# Reshaping a nanobody against BolA, substitution by substitution

Let us begin with an asparagine on a helix of our target, the BolA protein from the yeast family Saccharomycetaceae. All three binding loops of our starting nanobody converge on it.

The target sequence: MRQPLIRNIIRMMSDSVPANKSIEGPIAKAISSKINGNFNELTKFEIYNDSYKHAGHHGMSESDNVTESHFRIELVTDEFKGIPLPKRHRIIFDLLSNEMDKIHALQIKARSQDEEARILAKSK

The starting nanobody: EVQLVESGGGVVQPGGSLRLSCVASRIIFGISGMAWYRQTPGNQRDWLATIGILDSAKYADSVKGRFTVSRDNAKNTVYLQMNSLRPEDTALYYCRDNNYGYWGQGTLVTVSS

Here is the predicted structure of the unmutated complex.
Amino acid sequence: MRQPLIRNIIRMMSDSVPANKSIEGPIAKAISSKINGNFNELTKFEIYNDSYKHAGHHGMSESDNVTESHFRIELVTDEFKGIPLPKRHRIIFDLLSNEMDKIHALQIKARSQDEEARILAKSK
Amino acid sequence: EVQLVESGGGVVQPGGSLRLSCVASRIIFGISGMAWYRQTPGNQRDWLATIGILDSAKYADSVKGRFTVSRDNAKNTVYLQMNSLRPEDTALYYCRDNNYGYWGQGTLVTVSS
Repeated sequence: MRQPLIRNIIRMMSDSVPANKSIEGPIAKAISSKINGNFNELTKFEIYNDSYKHAGHHGMSESDNVTESHFRIELVTDEFKGIPLPKRHRIIFDLLSNEMDKIHALQIKARSQDEEARILAKSK
Repeated sequence: EVQLVESGGGVVQPGGSLRLSCVASRIIFGISGMAWYRQTPGNQRDWLATIGILDSAKYADSVKGRFTVSRDNAKNTVYLQMNSLRPEDTALYYCRDNNYGYWGQGTLVTVSS
């Protein structure tokens, strides 16, 4: 009976992604479009909606975006070689200034390919 | 509002060179990639070149080696240097911002003897 139970679990997991975890919303799409359109040499781009971790957060008003309020992004490109981490973050925050006006928080991991390889070797 | 103004078009003989400019009216220009397109009558706009926010450049095969895109962020300006021009390069040339997708009005380049 393993197969029917496993398929039911998979179907239940794939039937809905809560809006506060989805990357299909307009802000997530705008972030992804700007990143992909402005870096010619991305080897990795990942985006995560972490808003579900802050559901019911007391500081959010009716004007706040409750479903697309918290994001993490990861970028890997050799275009970052020779650029200090604070400047990489500034470049990305400036690029996403309209989106930053609509969200509470953005975490950024911005690395070159050899930096990424070194981190992956350590995390083993 | 974002406005993009192309200039530098004109009439040139085959084998000649032109430098097009695209001036953006918004102060956020330096944090946005820009692209060049061209259009001939009866056809869709063809992509030519993109310059990213860190000055990396990518080119269509039809212009690679002849055209060079560059930018001066202090002047909010992107350039298209066009060398070894051919009659088939005759077109209306547009710039486009990669963040919002605005177009300029275009500048005409005519390559004829």

All structures and outcomes here are computed, with each substitution judged from a predicted interface rather than measured. Numbering runs sequentially along each chain and follows no antibody scheme.

That asparagine is target Asn38. It hydrogen-bonds to the binder's Gly33 backbone in CDR1, Ile53 backbone in CDR2 and Asn99 side chain in CDR3. Nearby, binder Ile53 and Leu54 cover a largely hydrophobic patch, while Ser56 hydrogen-bonds to target Asn40 and Glu79. Each trial starts from the best design so far, which we call the template, and is compared with it.

## Trial 1: Gly33→Arg

With Gly33→Arg in CDR1, the nanobody is predicted to bind far more weakly. Glycine brings its backbone close enough to hydrogen-bond with target Asn38, whereas the arginine variant has no reliable placement. There is probably no room for a long, charged side chain.

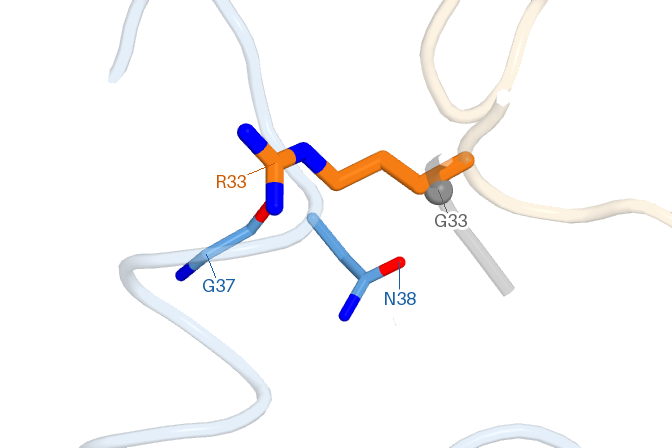
Gly33→Arg beside target Gly37 and Asn38, with the old side chain in gray, the new one in orange and target residues in blue. In every panel, a dashed line is a polar contact in that particular model; only those that persist from model to model count as bonds in the text.

## Trial 2: Lys58→Gln

Lys58→Gln, in CDR2, is predicted to impair binding. Lysine only grazes target Asn40 and glutamine rests against it, so the contacts do not explain the loss. Removing the positive charge may matter.

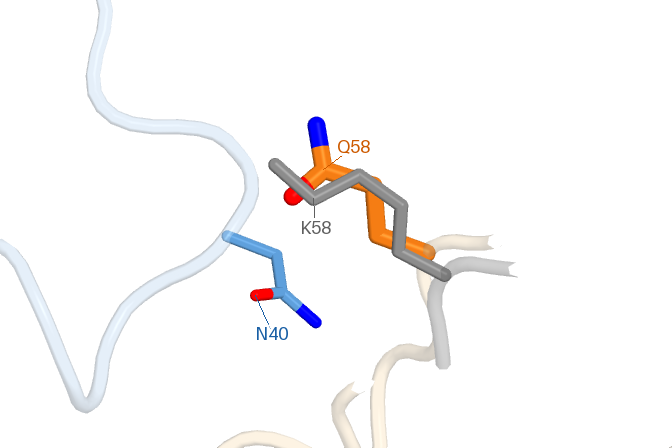
Lys58→Gln next to target Asn40.

## Trial 3: Gly33→Ser

Next comes Gly33→Ser, and the modelled interface deteriorates. The complex becomes too uncertain to tell whether the backbone bond to target Asn38 survives. Serine costs less than arginine, yet even this small side chain seems unwelcome.

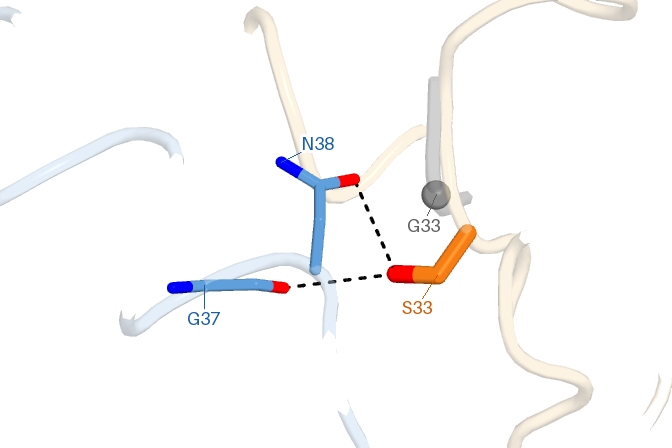
Gly33→Ser with target Gly37 and Asn38.

## Trial 4: Gly52→Asn

The CDR2 substitution Gly52→Asn is predicted to be strongly deleterious. Glycine sits lightly against target Asn38 and Asn40, and with asparagine no dependable complex emerges. The added atoms may displace the neighbouring binder Ile53, whose backbone pairs with the target's.

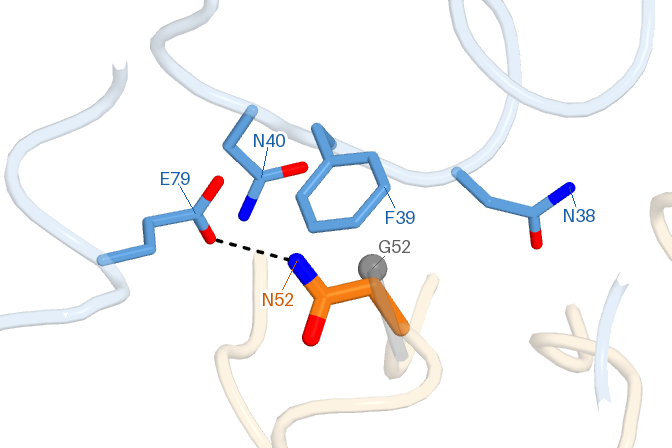
Gly52→Asn among target Asn38, Phe39, Asn40 and Glu79.

## Trial 5: Gly33→Thr

Gly33→Thr underperforms by a wide margin in silico. Again we go from a backbone bond with target Asn38 to an uncertain arrangement. Since arginine, serine and threonine all lose, the position likely needs either glycine's tiny size or its backbone freedom.

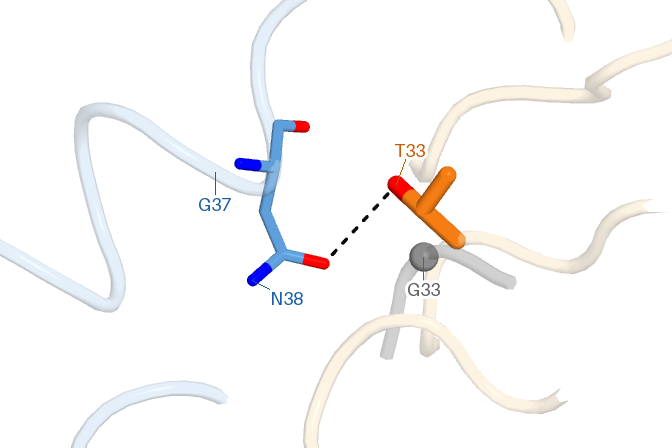
Gly33→Thr alongside target Gly37 and Asn38.

## Trial 6: Thr50→Asn/Leu54→Tyr

Together in CDR2, Thr50→Asn/Leu54→Tyr are predicted to impair binding severely. In the template, Thr50 skims target Asn40, and Leu54 lies against target Phe39, Glu79, Phe80 and Ile83. The variant cannot be placed with confidence. Tyrosine may be too bulky for that patch, but we cannot separate the two substitutions.

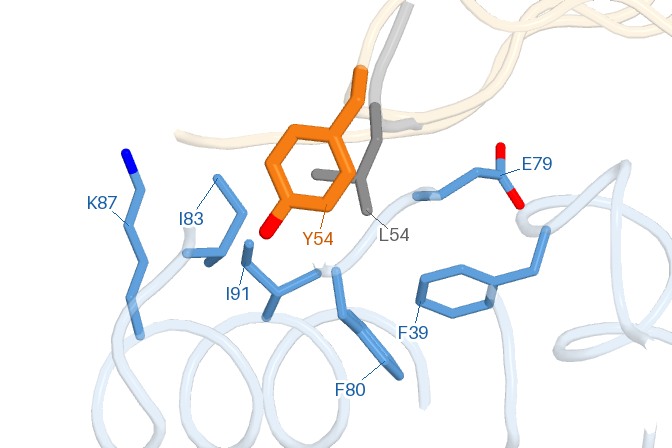
Leu54→Tyr with target Phe39, Glu79, Phe80, Ile83, Lys87 and Ile91.

## Trial 7: Ile53→Gln

With Ile53→Gln, the modelled interface deteriorates sharply. Besides its backbone bond to target Asn38, isoleucine nestles against that residue and target Phe39, Ile91 and Leu95. Glutamine yields no trustworthy complex, plausibly because its amide would shed water to sit among mostly nonpolar groups.

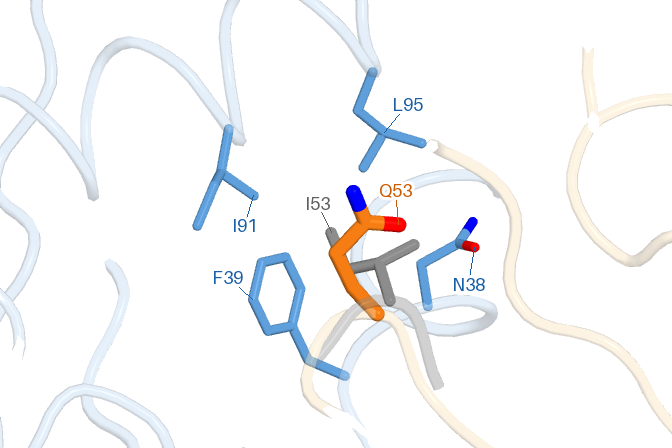
Ile53→Gln facing target Asn38, Phe39, Ile91 and Leu95.

## Trial 8: Phe29→Tyr

With Phe29→Tyr in CDR1, the nanobody is predicted to bind more tightly. Neither ring makes a persistent contact with the target, so the contacts offer no explanation. The added hydroxyl might suit a partly exposed position or influence the loop's shape. Tyr29 joins the template.

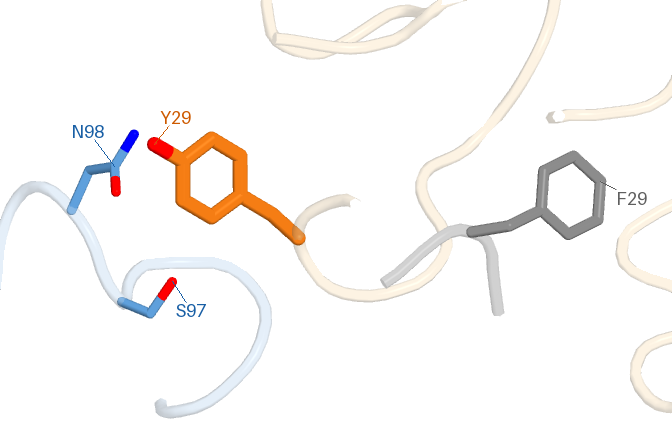
Phe29→Tyr near target Ser97 and Asn98, with the old binder laid onto the new pose.

## Trial 9: Tyr29→Trp

Tyr29→Trp is predicted to be neutral. The larger ring brushes target Asp94, Ser97 and Asn98, where tyrosine has no lasting contact. Such glancing encounters apparently add little, and the template keeps tyrosine.

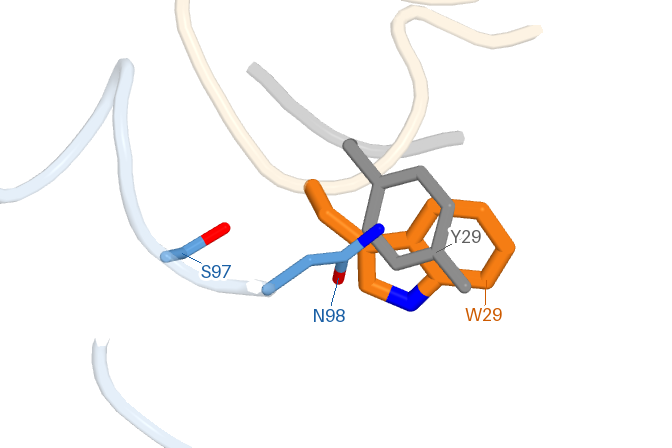
Tyr29→Trp near target Ser97 and Asn98.

## Trial 10: Ala57→Pro

Back in CDR2, Ala57→Pro underperforms in silico. Alanine just reaches target Asn40, and proline adds only a faint contact with target Glu41. Next door, however, binder Ser56 loses its side-chain hydrogen bonds to target Asn40 and Glu79, and farther off, binder Asn98 stops packing against target Gly37. Proline's ring restricts the backbone, which may pull Ser56 out of line.

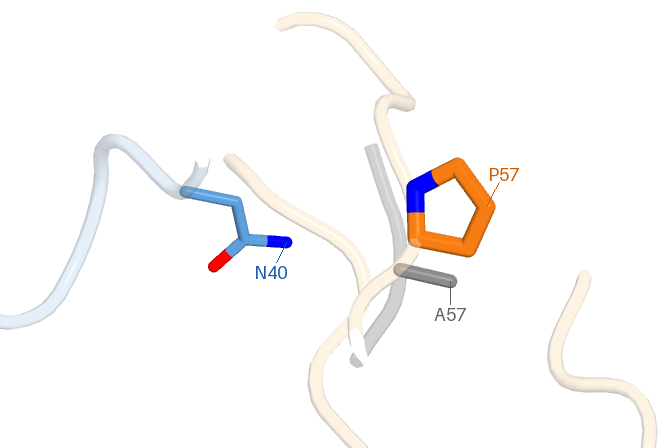
Ala57→Pro beside target Asn40.

## Trial 11: Tyr100→Ser

Tyr100→Ser, in CDR3, is predicted to be deleterious. In this template, tyrosine lies against target Lys34 and hydrogen-bonds to both it and target Asn98. Serine, presumably too short, makes no stable contact. Binder Asn99 also trades its hydrogen bond with target Asn38 for packing against target Leu95, and binder Asn98 loses its packing with target Gly37, so the effect seems to spread along the loop.

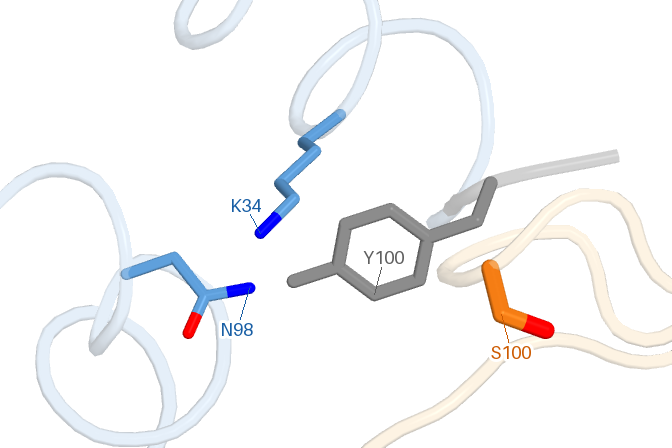
Tyr100→Ser with target Lys34 and Asn98.

## Trial 12: Ile53→Leu

The Ile53→Leu variant is predicted to bind much more weakly. Leucine keeps the backbone bond to target Asn38 and still leans on that residue and target Leu95, but it loses target Phe39 and Ile91. Notice that these side chains are isomers. Moving the branch one carbon outward appears to spoil the fit, so hydrophobicity alone is not enough.

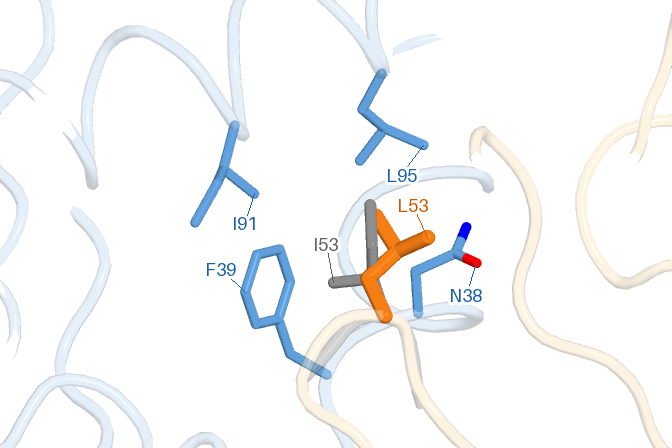
Ile53→Leu among target Asn38, Phe39, Ile91 and Leu95.

## Trial 13: Ile53→Gln

Ile53→Gln returns, now on the Tyr29 template, and is again predicted to be strongly deleterious. Isoleucine's contacts with target Asn38, Phe39, Ile91 and Leu95 give way to an unresolved binding mode. The repeat supports our reading that this patch disfavors a long polar side chain.

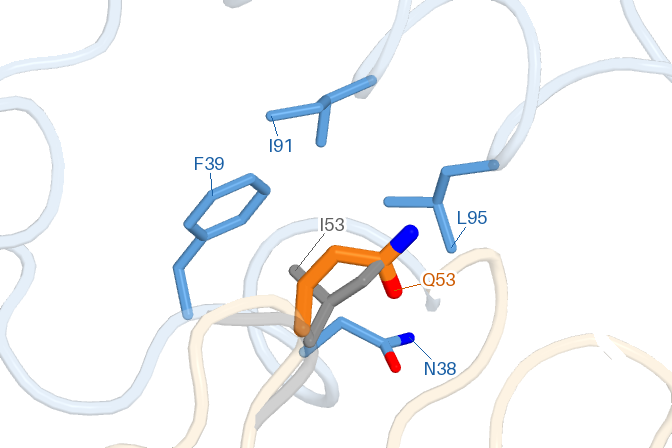
Ile53→Gln with target Asn38, Phe39, Ile91 and Leu95.

## Trial 14: Ile53→Val

With Ile53→Val, the modelled interface improves. Valine retains the backbone bond and the packing against target Asn38, Phe39 and Ile91, giving up Leu95, while binder Leu54 now reaches target Ile91 too. The gain comes although binder Asn98 loses its packing with target Gly37, and binder Tyr100 its hydrogen bond to target Asn98.

Like isoleucine and unlike leucine, valine branches at the β-carbon. Keeping that shape with one carbon fewer may let CDR2 settle more snugly. Val53 is carried forward.

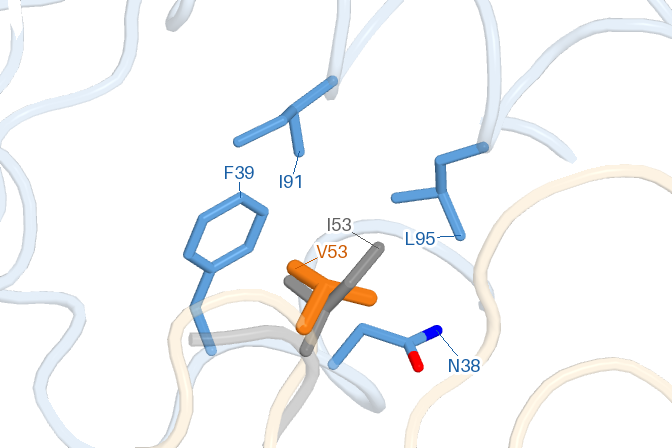
Ile53→Val facing target Asn38, Phe39, Ile91 and Leu95.

## Trial 15: Tyr100→Asn

Tyr100→Asn is predicted to impair binding. Tyrosine's packing and hydrogen bond with target Lys34 disappear, and asparagine finds no steady partner. Binder Val53 and Asn99 gain contact with target Leu95, but Asn99 loses its bond to target Asn38. As with serine, removing the ring seems to unsettle this template's CDR3.

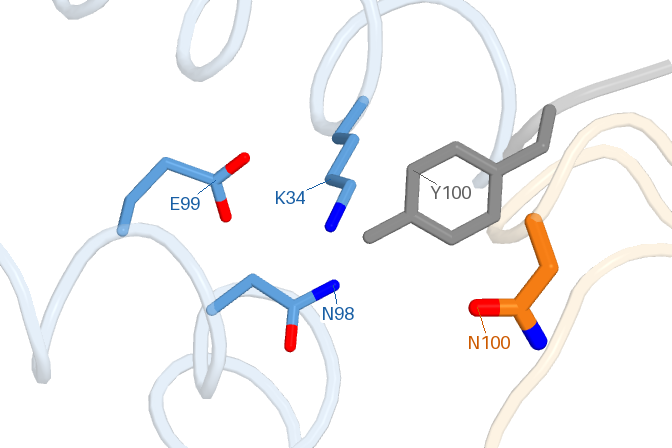
Tyr100→Asn near target Lys34, Asn98 and Glu99.

## Trial 16: Ala57→Ile

After Ala57→Ile, the nanobody is predicted to bind more weakly. Either side chain merely grazes target Asn40, and the differences appear in CDR3. Binder Asn98 gains a backbone bond to target Asn38, while binder Asn99 abandons its bond to that residue, instead packing against target Leu95 and bonding to its backbone. Binder Tyr100 lets go of target Lys34. The extra bulk may shift the whole nanobody, though the link is indirect.

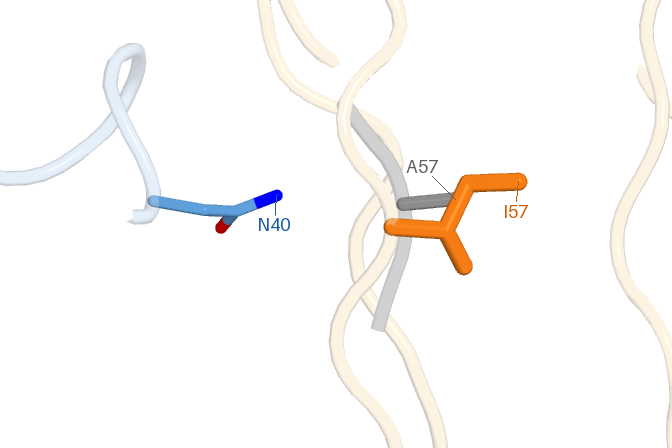
Ala57→Ile next to target Asn40.

## Trial 17: Val53→Thr/Leu54→Ala

Val53→Thr/Leu54→Ala greatly underperforms in silico. The template's pair covers target Asn38, Phe39, Glu79, Phe80, Ile83 and Ile91, whereas the variant finds no convincing position. Threonine swaps a methyl for a hydroxyl, and alanine removes most of leucine's side chain. Both reduce the nonpolar surface, and either could be responsible.

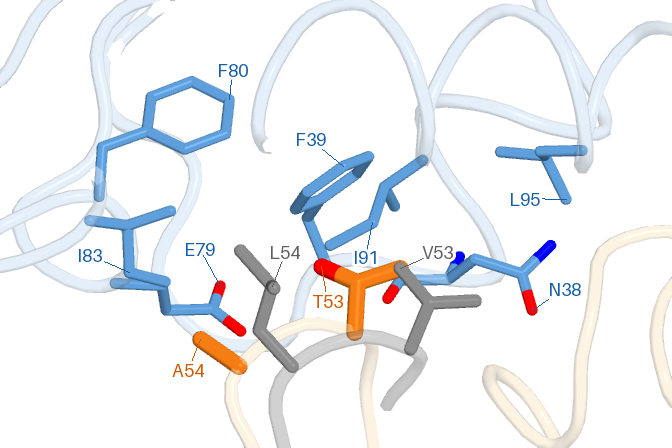
Val53→Thr/Leu54→Ala laid onto the earlier design's pose, with target Asn38, Phe39, Glu79, Phe80, Ile83, Ile91 and Leu95.

## Trial 18: Ser32→Pro/Tyr100→Asn

Ser32→Pro/Tyr100→Asn, spanning CDR1 and CDR3, is predicted to improve binding. Serine lightly touches target Asn38, and proline brushes target Leu95 as well. Asn100 keeps only a trace of tyrosine's contact with target Lys34. Elsewhere, binder Tyr29, Val53 and Asn98 gain packing against target Asp94, Leu95 and Gly37 respectively, while binder Leu54 loses target Ile83.

Because Tyr100→Asn alone underperforms on this same template, the gain points to proline, which may hold CDR1 in a favorable shape. We have not seen Pro32 with Tyr100, so we cannot say whether asparagine helps here or is simply tolerated. Both substitutions are kept.

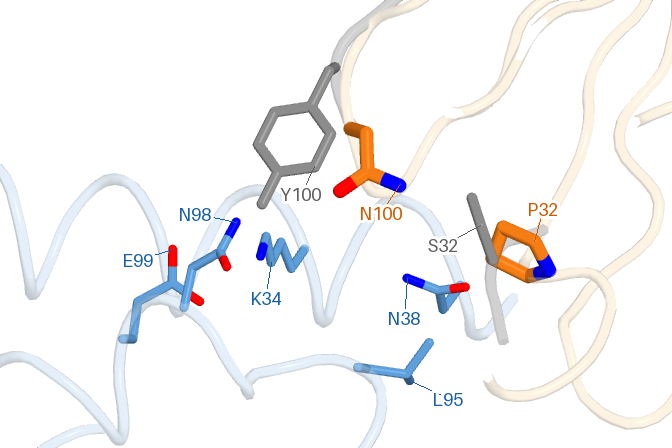
Ser32→Pro/Tyr100→Asn with target Lys34, Asn38, Leu95, Asn98 and Glu99.

## Phe29→Tyr/Ser32→Pro/Ile53→Val/Tyr100→Asn

The best design overall carries these four substitutions. It far outperforms the starting nanobody in silico, and its interface is predicted with confidence.

Its sequence: EVQLVESGGGVVQPGGSLRLSCVASRIIYGIPGMAWYRQTPGNQRDWLATIGVLDSAKYADSVKGRFTVSRDNAKNTVYLQMNSLRPEDTALYYCRDNNNGYWGQGTLVTVSS

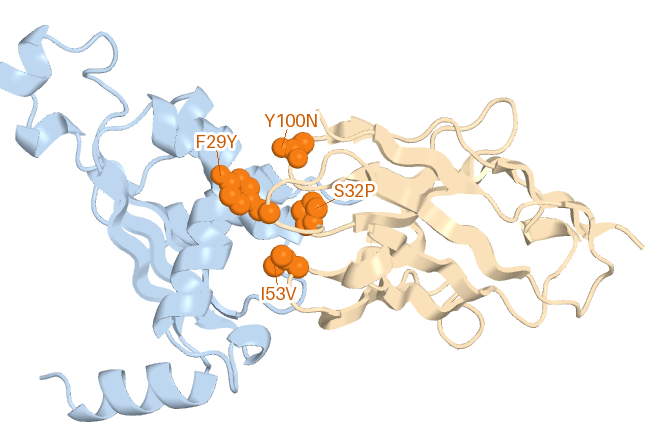
The whole final complex, with the target in pale blue, the binder in pale orange and the side chains that differ from the start as orange spheres.

So what does this target want from a binder? First, the predictions favor a close approach to target Asn38, with hydrogen bonds from the backbones of binder Gly33 and Val53 and the side chain of Asn99. They favor glycine at binder positions 33 and 52, where every replacement tried loses ground.

Second, they favor well-fitted aliphatic side chains over target Phe39, Phe80, Ile91 and Leu95. Binder position 53 does best with a small, nonpolar, β-branched residue, and poorly with leucine or glutamine. Leucine remains the choice at 54, although its alternatives appear only in paired substitutions.

Third, the favored design keeps a polar rim. Binder Thr50, Ser56 and Lys58 meet target Asn40, Ser56 also bonds to target Glu79, and binder Asn98 bonds to the backbone of target Gly37. Alanine is preferred to proline or isoleucine at binder position 57, and lysine to glutamine at 58.

Finally, the predictions favor tyrosine at binder position 29, with tryptophan about equal, and proline at 32 alongside Asn100. Without that proline, they argue against trading Tyr100 for a small polar residue.